# Shaping a minibinder against a Flavobacterium EF-hand domain-containing protein

Target sequence: MKKFLFLLLTLFFLTPKYAQNTEANETNQENFSLEGALAMFKNSTSLEDFERAINEENNNVNNLDLNNDGATDYVTVEDFIDGSDHVIILSALVGNSEKQDIATLNIEKRGNEEAYLQIIGDDDLFDKNTIVEPYDVYEKTIEDKGPSILDIIPARVIVNVWSWPCIRFIYAPGYHLWVSPVRWSLYPRWWKPWRPMAHTLFITHIHKHRIHFHRTKTHIIRPHIKYLSRKKARASFVRTRKIQHNIREKRHRR

Starting binder sequence: MELTEKERRLLERRIRLLEKYDSRVVFPVPPEAREKYLAFLRERGYEAELVGDGEEISLRKRRR

A model of the two together, with the target as the first chain:
């Protein structure tokens, strides 16, 4: 009885304390690969195919276990339309009626055959302004033959993503707004959750996705005002758990 | 104000990169150079705008 009670108290303190303390520092710890999600999106022919690809163990995109049940969390895909622009919302299912937004693919249509894309990590899970974009050219500018070496100011070419099959899919005539039908405990037959790997091991596996994608802190896609106005009303598992923890800490103090 | 020769060559490199690709070019700009870089690029018929809270310039060909 003492050993069992001691084990329960140890698990209780270690589990919430680890999740909450390390989550304050490790809301920066990435257990979802933004570069991997872009790689899957680039190679997907529909939003349904994209959702399946990000939830495949061997693709090394999803390492989430936000509810700490020892199994990966299913990530749903939802399209939000703002004029000619699209916000593709990625959200983890973490319980009955409990979701956590992970990232958004922000897509701006600028012309008849011109579109640009950035994926943005949600501030609940990523450092502020964690942004990834397709990468074509990174050019160092080494200046002229003077007596001194001049500053190098890099420039980048932003990839036109219009030819990507998923971009063509969401802009095709007759496109029907797509929202994942998957709900907590109502998963596709092919879904088999796996045990998340340790974060440091996950990082070694996702390096393969970084070849064609660039991290930036700069938003180059115009603001999607309709989505932004609704974002604050969207449920957040991480923020809810943080509030509950703070209430519990107040009760345990005078 | 006037660009230095170094700054002019840098901006001309950005233009050449833009002309090589049918896309956008994005590059950093110091706060004190924002207006003169934008003016230089716009005078030459390019679309240029500040992005990333003014930390970068987005450069593109003019559209019809």
């Amino acid at each position: 009885m003492k050993k069992f009670l001691f084990l329960l108290l140890t698990l209780f303190f270690l589990t919430p304390k680890y999740a909450q303390n390390t989550e304050a520092n490790e809301t920066n710890q990435e257990n979802f690969s933004l570069e991997g999600a872009l790689a899957m999106f680039k190679n997907s022919t529909s939003l349904e195919d994209f959702e399946r690809a990000i939830n495949e163990e061997n693709n090394n995109v999803n390492n989430l276990d936000l509810n700490n049940d020892g199994a990966t969390d299913y990530v749903t895909v939802e399209d939000f339309i703002d004029g000619s622009d699209h916000v593709i919302i990625l959200s983890a299912l973490v319980g009955n009626s409990e979701k956590q937004d992970i990232a958004t693919l922000n897509i701006e249509k600028r012309g008849n055959e011109e579109a640009y894309l950035q994926i943005i990590g949600d501030d609940d899970l990523f450092d502020k302004n964690t942004i990834v974009e397709p990468y074509d050219v990174y050019e160092k500018t080494i200046e002229d033959k003077g007596p001194s070496i001049l500053d190098i100011i890099p420039a980048r070419v932003i990839v036109n993503v219009w030819s990507w099959p998923c971009i063509r899919f969401i802009y095709a005539p007759g496109y029907h707004l797509w929202v994942s039908p998957v709900r907590w405990s109502l998963y596709p037959r092919w879904w088999k959750p796996w045990r998340p790997m340790a974060h440091t091991l996950f990082i070694t596996h996702i390096h393969k996705h970084r070849i064609h994608f660039h991290r930036t802190k700069t938003h180059i896609i115009r603001p999607h005002i309709k989505y932004l106005s609704r974002k604050k009303a969207r449920a957040s598992f991480v923020r809810t758990r943080k509030i509950q923890h703070n209430i519990r800490e107040k009760r345990h103090r005078r | 104000m006037e660009l230095t020769e170094k700054e002019r060559r840098l901006l001309e490199r950005r233009i050449r990169l833009l002309e090589k690709y049918d896309s956008r070019v994005v590059f950093p700009v110091p706060p004190e150079a924002r207006e003169k870089y934008l003016a230089f690029l716009r005078e030459r018929g390019y679309e240029a705008e500040l992005v990333g809270d003014g930390e970068e310039i987005s450069l593109r060909k003019r559209r019809r």

The target was an EF-hand domain-containing protein from Flavobacterium, possibly a single domain of it. The site centred on the target strand from R156 to V159 and its flanking loop residues, together with E108, R110, E114 and Y116, the stretch from D136 to E139, and the loop from T218 to I221. The binder had 64 residues, so every residue numbered above 100 here belongs to the target, and the rest to the binder.

In the starting model, the binder's first strand paired with the target strand through backbone hydrogen bonds from R24 to I158 and from V26 to R156. L17 and Y21 lay against target V157. Nothing was measured: the structures were predicted, and every binding outcome was inferred from them.

## Trial 1: Y21H and R60F

The replacements Y21H and R60F improved predicted binding. In the loop before the first strand, histidine kept the tyrosine's contact with target V157, reached Y138 and added a hydrogen bond to D136. Nearby, L17 came to rest against E139.

On the third strand, R60 had placed a positive charge beside target R110. Phenylalanine made no consistent contact in this model, but presumably relieved that repulsion. Either change could have supplied the benefit, and both were carried forward in the best design so far.

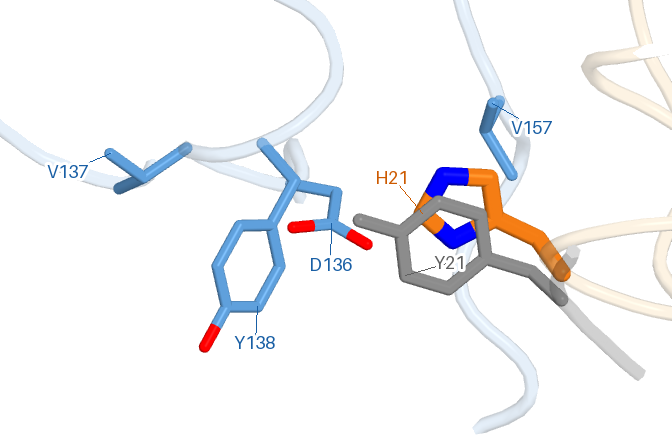
Y21H, with the old side chain in gray, the new one in orange, and target D136, V137, Y138 and V157 in blue. These views use one predicted model apiece and draw its polar contacts as dashes; a bond that most other predictions lack is treated as absent in the text.

## Trial 2: V26F and G52S

With V26F and G52S, predicted binding was greatly reduced, and neither was kept. On the first strand, F26 preserved the backbone bond to target R156 and the packing against R156 and I158, and also reached I220. Loop residue G52 had only grazed T218 and H219; serine settled against T218, while V51 lost its contact there. These contacts hardly explain so large a loss, though the bulkier ring or a less flexible loop may have strained the fit.

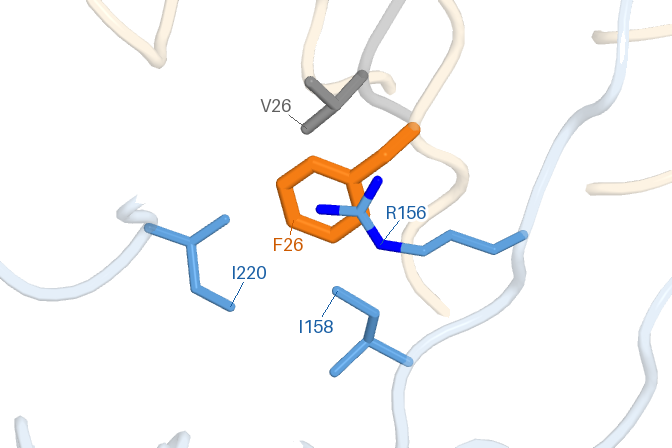
V26F beside target R156, I158 and I220.

## Trial 3: G52Y and E56K

Combining G52Y with E56K sharply reduced predicted binding, so the best design so far stood. E56, on the third strand, had formed a salt bridge with target R156 and a hydrogen bond to T218. The variant could not be placed reliably on the target, leaving its contacts unknown. Lysine would be expected to repel R156, and tyrosine may have crowded the loop at position 52, but the two effects were not separated.

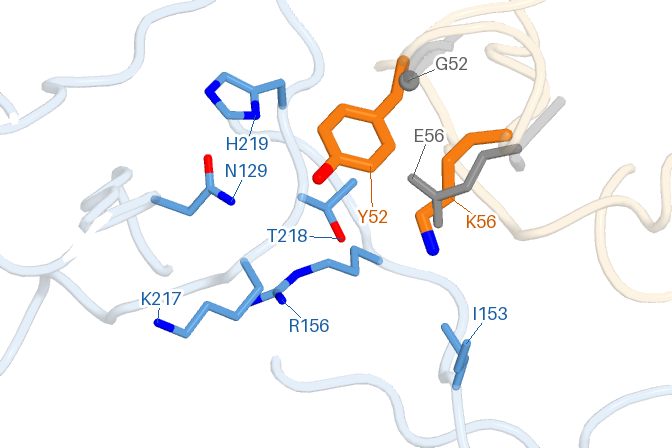
G52Y and E56K, with target residues including R156, K217, T218 and H219.

## Trial 4: D22N and S23G

D22N together with S23G greatly improved predicted binding. Loop residue D22 had lacked a regular partner, whereas N22 lay against target N160 and hydrogen-bonded to it, including backbone to backbone. Next door, G23 gave up the serine's hydrogen bond to the I158 backbone and only skimmed the target. F60 gained contact with Y116, while V26 left I158 and V51 left T218.

Glycine plausibly let the backbone approach N160 and extend the strand pairing, with the neutral amide of N22 suiting another asparagine. Both replacements joined H21 and F60 in the best design so far.

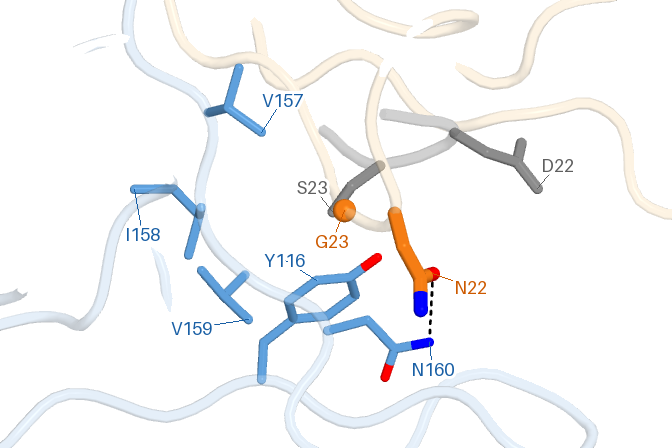
D22N and S23G alongside target Y116 and the stretch from V157 to N160.

## Trial 5: G23S and R24E

G23S and R24E left predicted binding much reduced, and were discarded. Serine recovered its bond to the target I158 backbone and added one to Y116, but N22 lost its hydrogen bonds to N160, and H21 its bond to D136.

On the first strand, R24 had formed a salt bridge with target E108 and a hydrogen bond to the I220 backbone. Glutamate kept the strand pairing but exchanged those interactions for a salt bridge with R110 and a backbone bond to Y116. The new polar contacts apparently could not make up for the old.

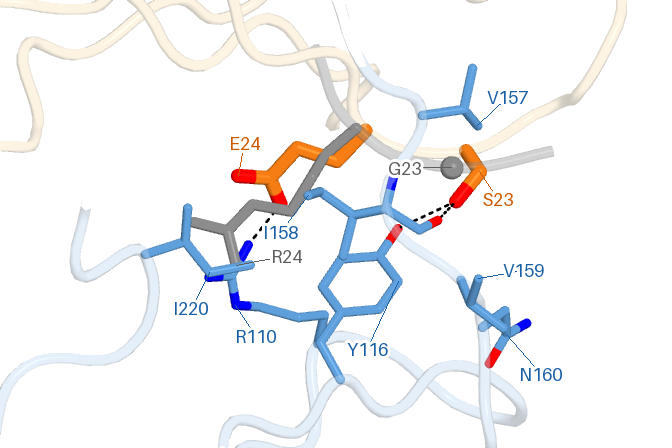
G23S and R24E among target R110, Y116, I158, N160 and I220.

## Trial 6: R14V and V51M

After R14V and V51M, predicted binding was reduced, and the pair was dropped. In the first helix, R14 had rested on target A155, which the shorter valine scarcely reached. On the second strand, methionine lay against I220 just as valine had. R63 gained a salt bridge with E114, but R24 lost its own with E108. That exchange, the weaker A155 contact or valine's lower preference for helices could each have contributed.

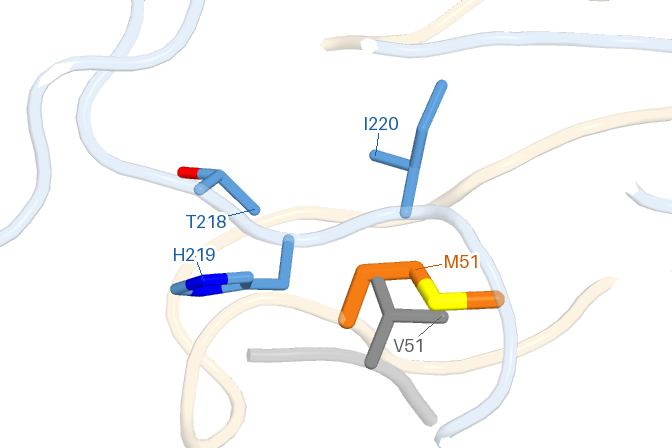
V51M next to target T218, H219 and I220.

## Trial 7: G23Y and E49Y

The pair G23Y and E49Y reduced predicted binding and was not retained. Y23 leaned on target N160, while the hydrogen bonds from N22 to N160 and from H21 to D136 disappeared, suggesting that the added side chain disturbed the preceding loop. On the second strand, E49 had formed a salt bridge with R110; the uncharged tyrosine lost it and merely brushed E108.

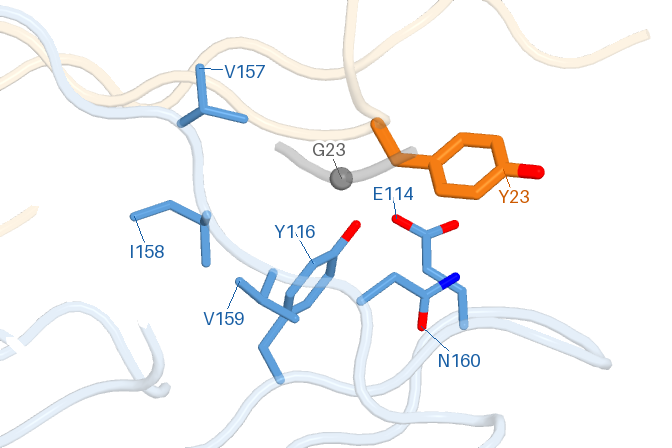
G23Y with target E114, Y116 and V157 through N160.

## Trial 8: R13P and R14Y

Introducing R13P and R14Y strongly reduced predicted binding, leaving the best design so far as it was. R13 had made no lasting target contact, and R14 had touched A155. Both new residues reached I153, and Y14 kept A155, but L17 farther along the helix lost E139. Proline cannot donate a helical backbone hydrogen bond, so a distorted first helix may have outweighed the added packing.

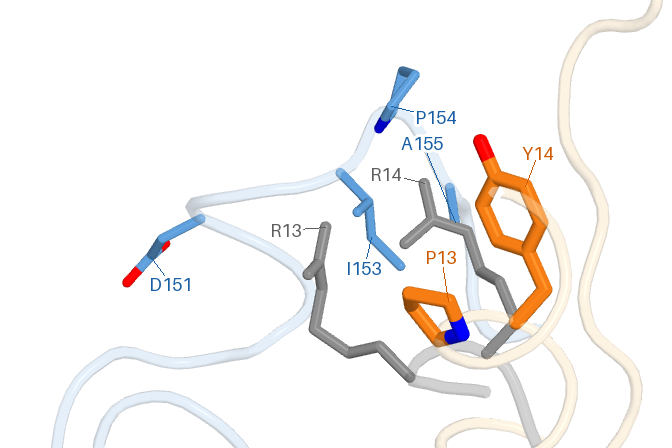
R13P and R14Y near target D151, I153, P154 and A155.

## Trial 9: H21L and V51P

For H21L with V51P, predicted binding was greatly reduced, and neither went forward. Leucine stayed against target V157 and reached V137, but could not reproduce the histidine's hydrogen bond to D136. Proline maintained the valine's contact with I220, and R14 gained a bond to the I153 backbone. Likely costs were the missing polar partner for D136 and a proline interrupting the binder's second strand.

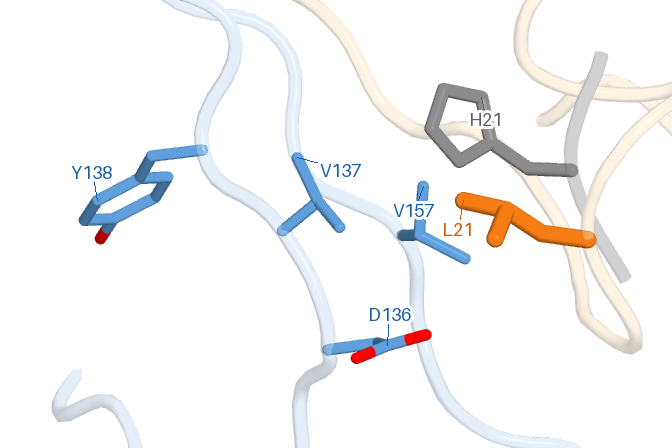
H21L beside target D136, V137, Y138 and V157.

## Trial 10: R24I and V51S

R24I and V51S reduced predicted binding, so both were set aside. Isoleucine retained the backbone bond to target I158 and the contact with Y116, but lost the arginine's links to E108 and the I220 backbone. S51 gave up the valine's packing on I220 and only grazed T218, and H21 lost its bond to D136. Strand pairing seemingly needed support from the surrounding side chains.

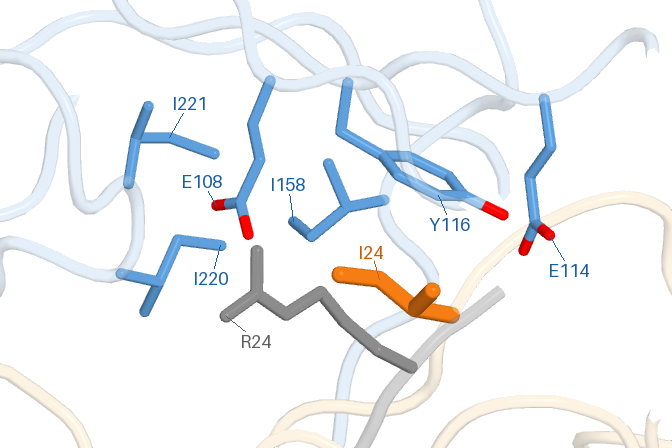
R24I among target residues including E108, Y116, I158 and I220.

## Trial 11: L17A and G23I

With L17A and G23I in place, predicted binding was sharply reduced, and the variant was rejected. From the first helix, L17 had covered target V157 and E139, whereas alanine held neither. I23 packed against V157, which glycine had only skimmed, but H21 and N22 lost their hydrogen bonds to D136 and N160. The design probably suffered from both a looser helix contact and a disturbed loop.

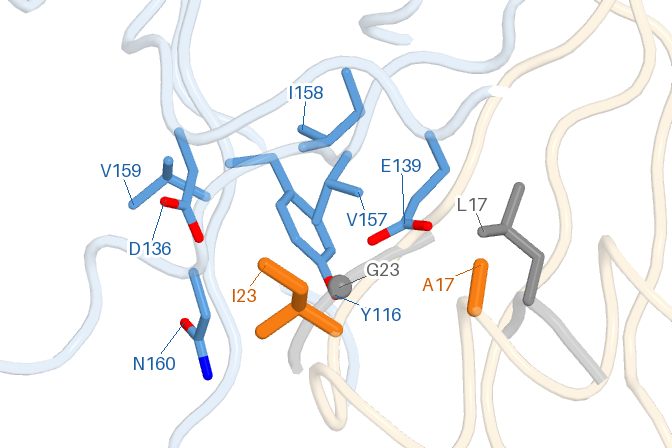
L17A and G23I with target residues including D136, E139, V157 and N160.

## Trial 12: G23L and R24Y

The replacements G23L and R24Y greatly reduced predicted binding and were not adopted. L23 rested on target V157. Y24 hydrogen-bonded to R110 and lay against I158 and I220, but lacked the arginine's E108 salt bridge and its bond to the I220 backbone. L17 also left E139, H21 lost its bond to D136, and N22 its backbone bond to N160. The new packing appears to have come at the expense of more useful polar interactions.

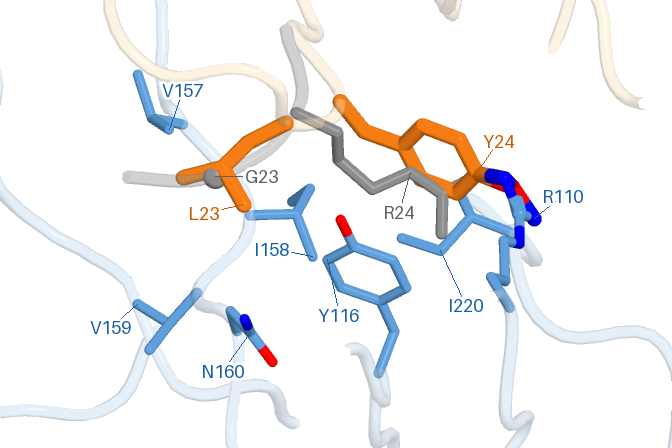
G23L and R24Y near target R110, V157, I158, N160 and I220.

## Trial 13: P28L and F60W

When P28L was paired with F60W, predicted binding was much reduced, and the best design so far remained. On the first strand, leucine traded the proline's glancing contact with target P154 for packing on I153. F60 had lain against both R110 and Y116; tryptophan kept only R110, and E49 lost its salt bridge to that arginine. The larger ring may have upset this cluster, although removing the proline's backbone restraint could also have mattered.

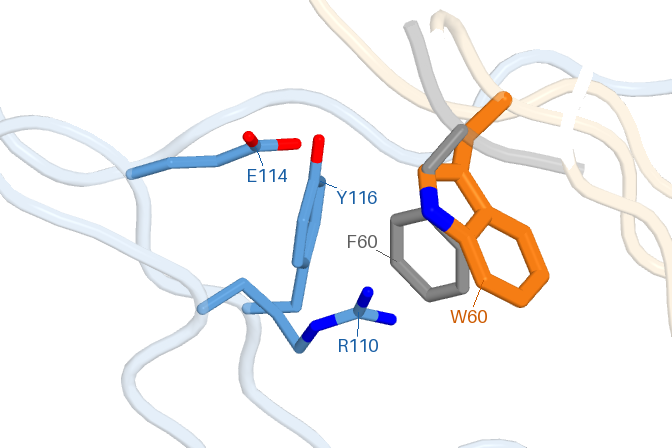
F60W beside target R110, E114 and Y116.

## Trial 14: R13G and R24E

R13G with R24E strongly reduced predicted binding, and neither was carried on. Position 13 had no stable target contact before or after, though glycine could have loosened the helix. E24 again paired with target R110 in place of E108 and lost the bond to I220, while N22 came away from N160 despite the retained G23. Alongside trial 5, this suggested that glutamate suited position 24 poorly, although it was never tried alone.

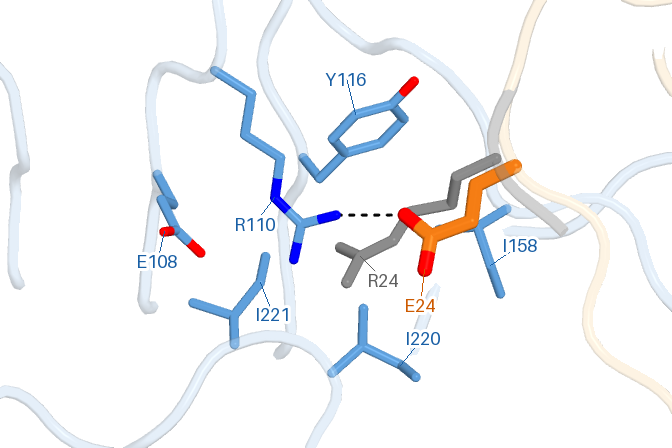
R24E among target E108, R110, Y116, I158, I220 and I221.

## Trial 15: R14L and P28E

Following R14L and P28E, predicted binding was greatly reduced, so both were dropped. L14 made only marginal contact with target A155, where arginine had packed, and E28 remained peripheral near I153 and P154. L10 gained I153 and L17 moved from E139 to Y138, hinting at a shifted helix, while E49 lost its salt bridge with R110. These indirect changes may explain more than the modest local ones.

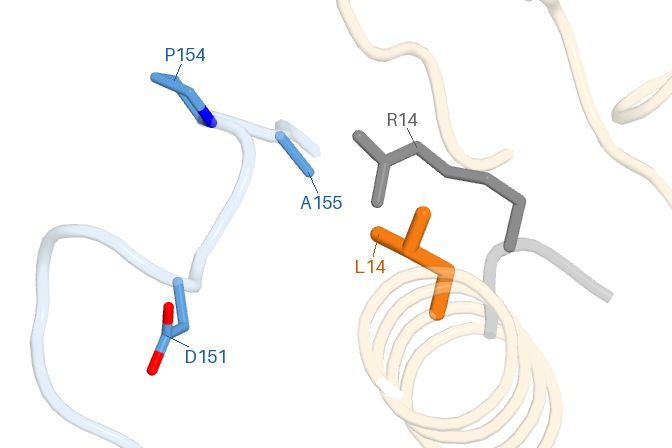
R14L near target D151, P154 and A155.

## The resulting design and what this target wants

The best design overall came from trial 4. It carried Y21H, D22N, S23G and R60F, with a confidently modelled interface and predicted binding greatly improved over the start.

Final binder sequence: MELTEKERRLLERRIRLLEKHNGRVVFPVPPEAREKYLAFLRERGYEAELVGDGEEISLFKRRR

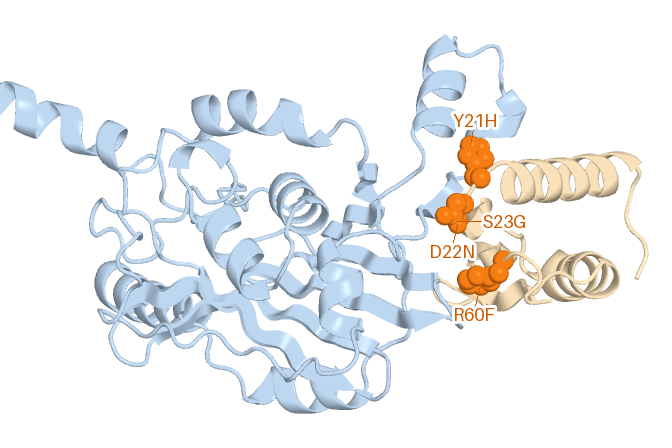
The final complex, with the target in pale blue, the binder in pale orange and the side chains that differ from the start as orange spheres.

The predictions favored a binder backbone paired with target N160, I158 and R156 through positions 22, 24 and 26. Since replacements always came in pairs, individual preferences remain inferences. The favored pattern had histidine at 21 to hydrogen-bond with D136, a neutral amide at 22 facing N160, glycine at 23, and a long, positive arginine at 24 reaching E108 and the I220 backbone. Every variant that replaced G23 lost both the D136 bond and the backbone bond to N160.

Around that strand, the models favored R14 against A155, leucine at 17 over V157 and E139, compact valines at 26 and 51 against I220, and glycine at 52 bonding to the H219 backbone. Acidic E49 and E56 complemented target R110 and R156, and a neutral phenylalanine at 60 covered R110 and Y116.

The predictions argued against adding a side chain at 23, removing the charge at 24 or 49, reversing it at 56, shortening L17, enlarging 26, 52 or F60, and putting proline into the first helix or second strand. Extra packing repeatedly failed to pay when the existing hydrogen bonds and salt bridges were lost.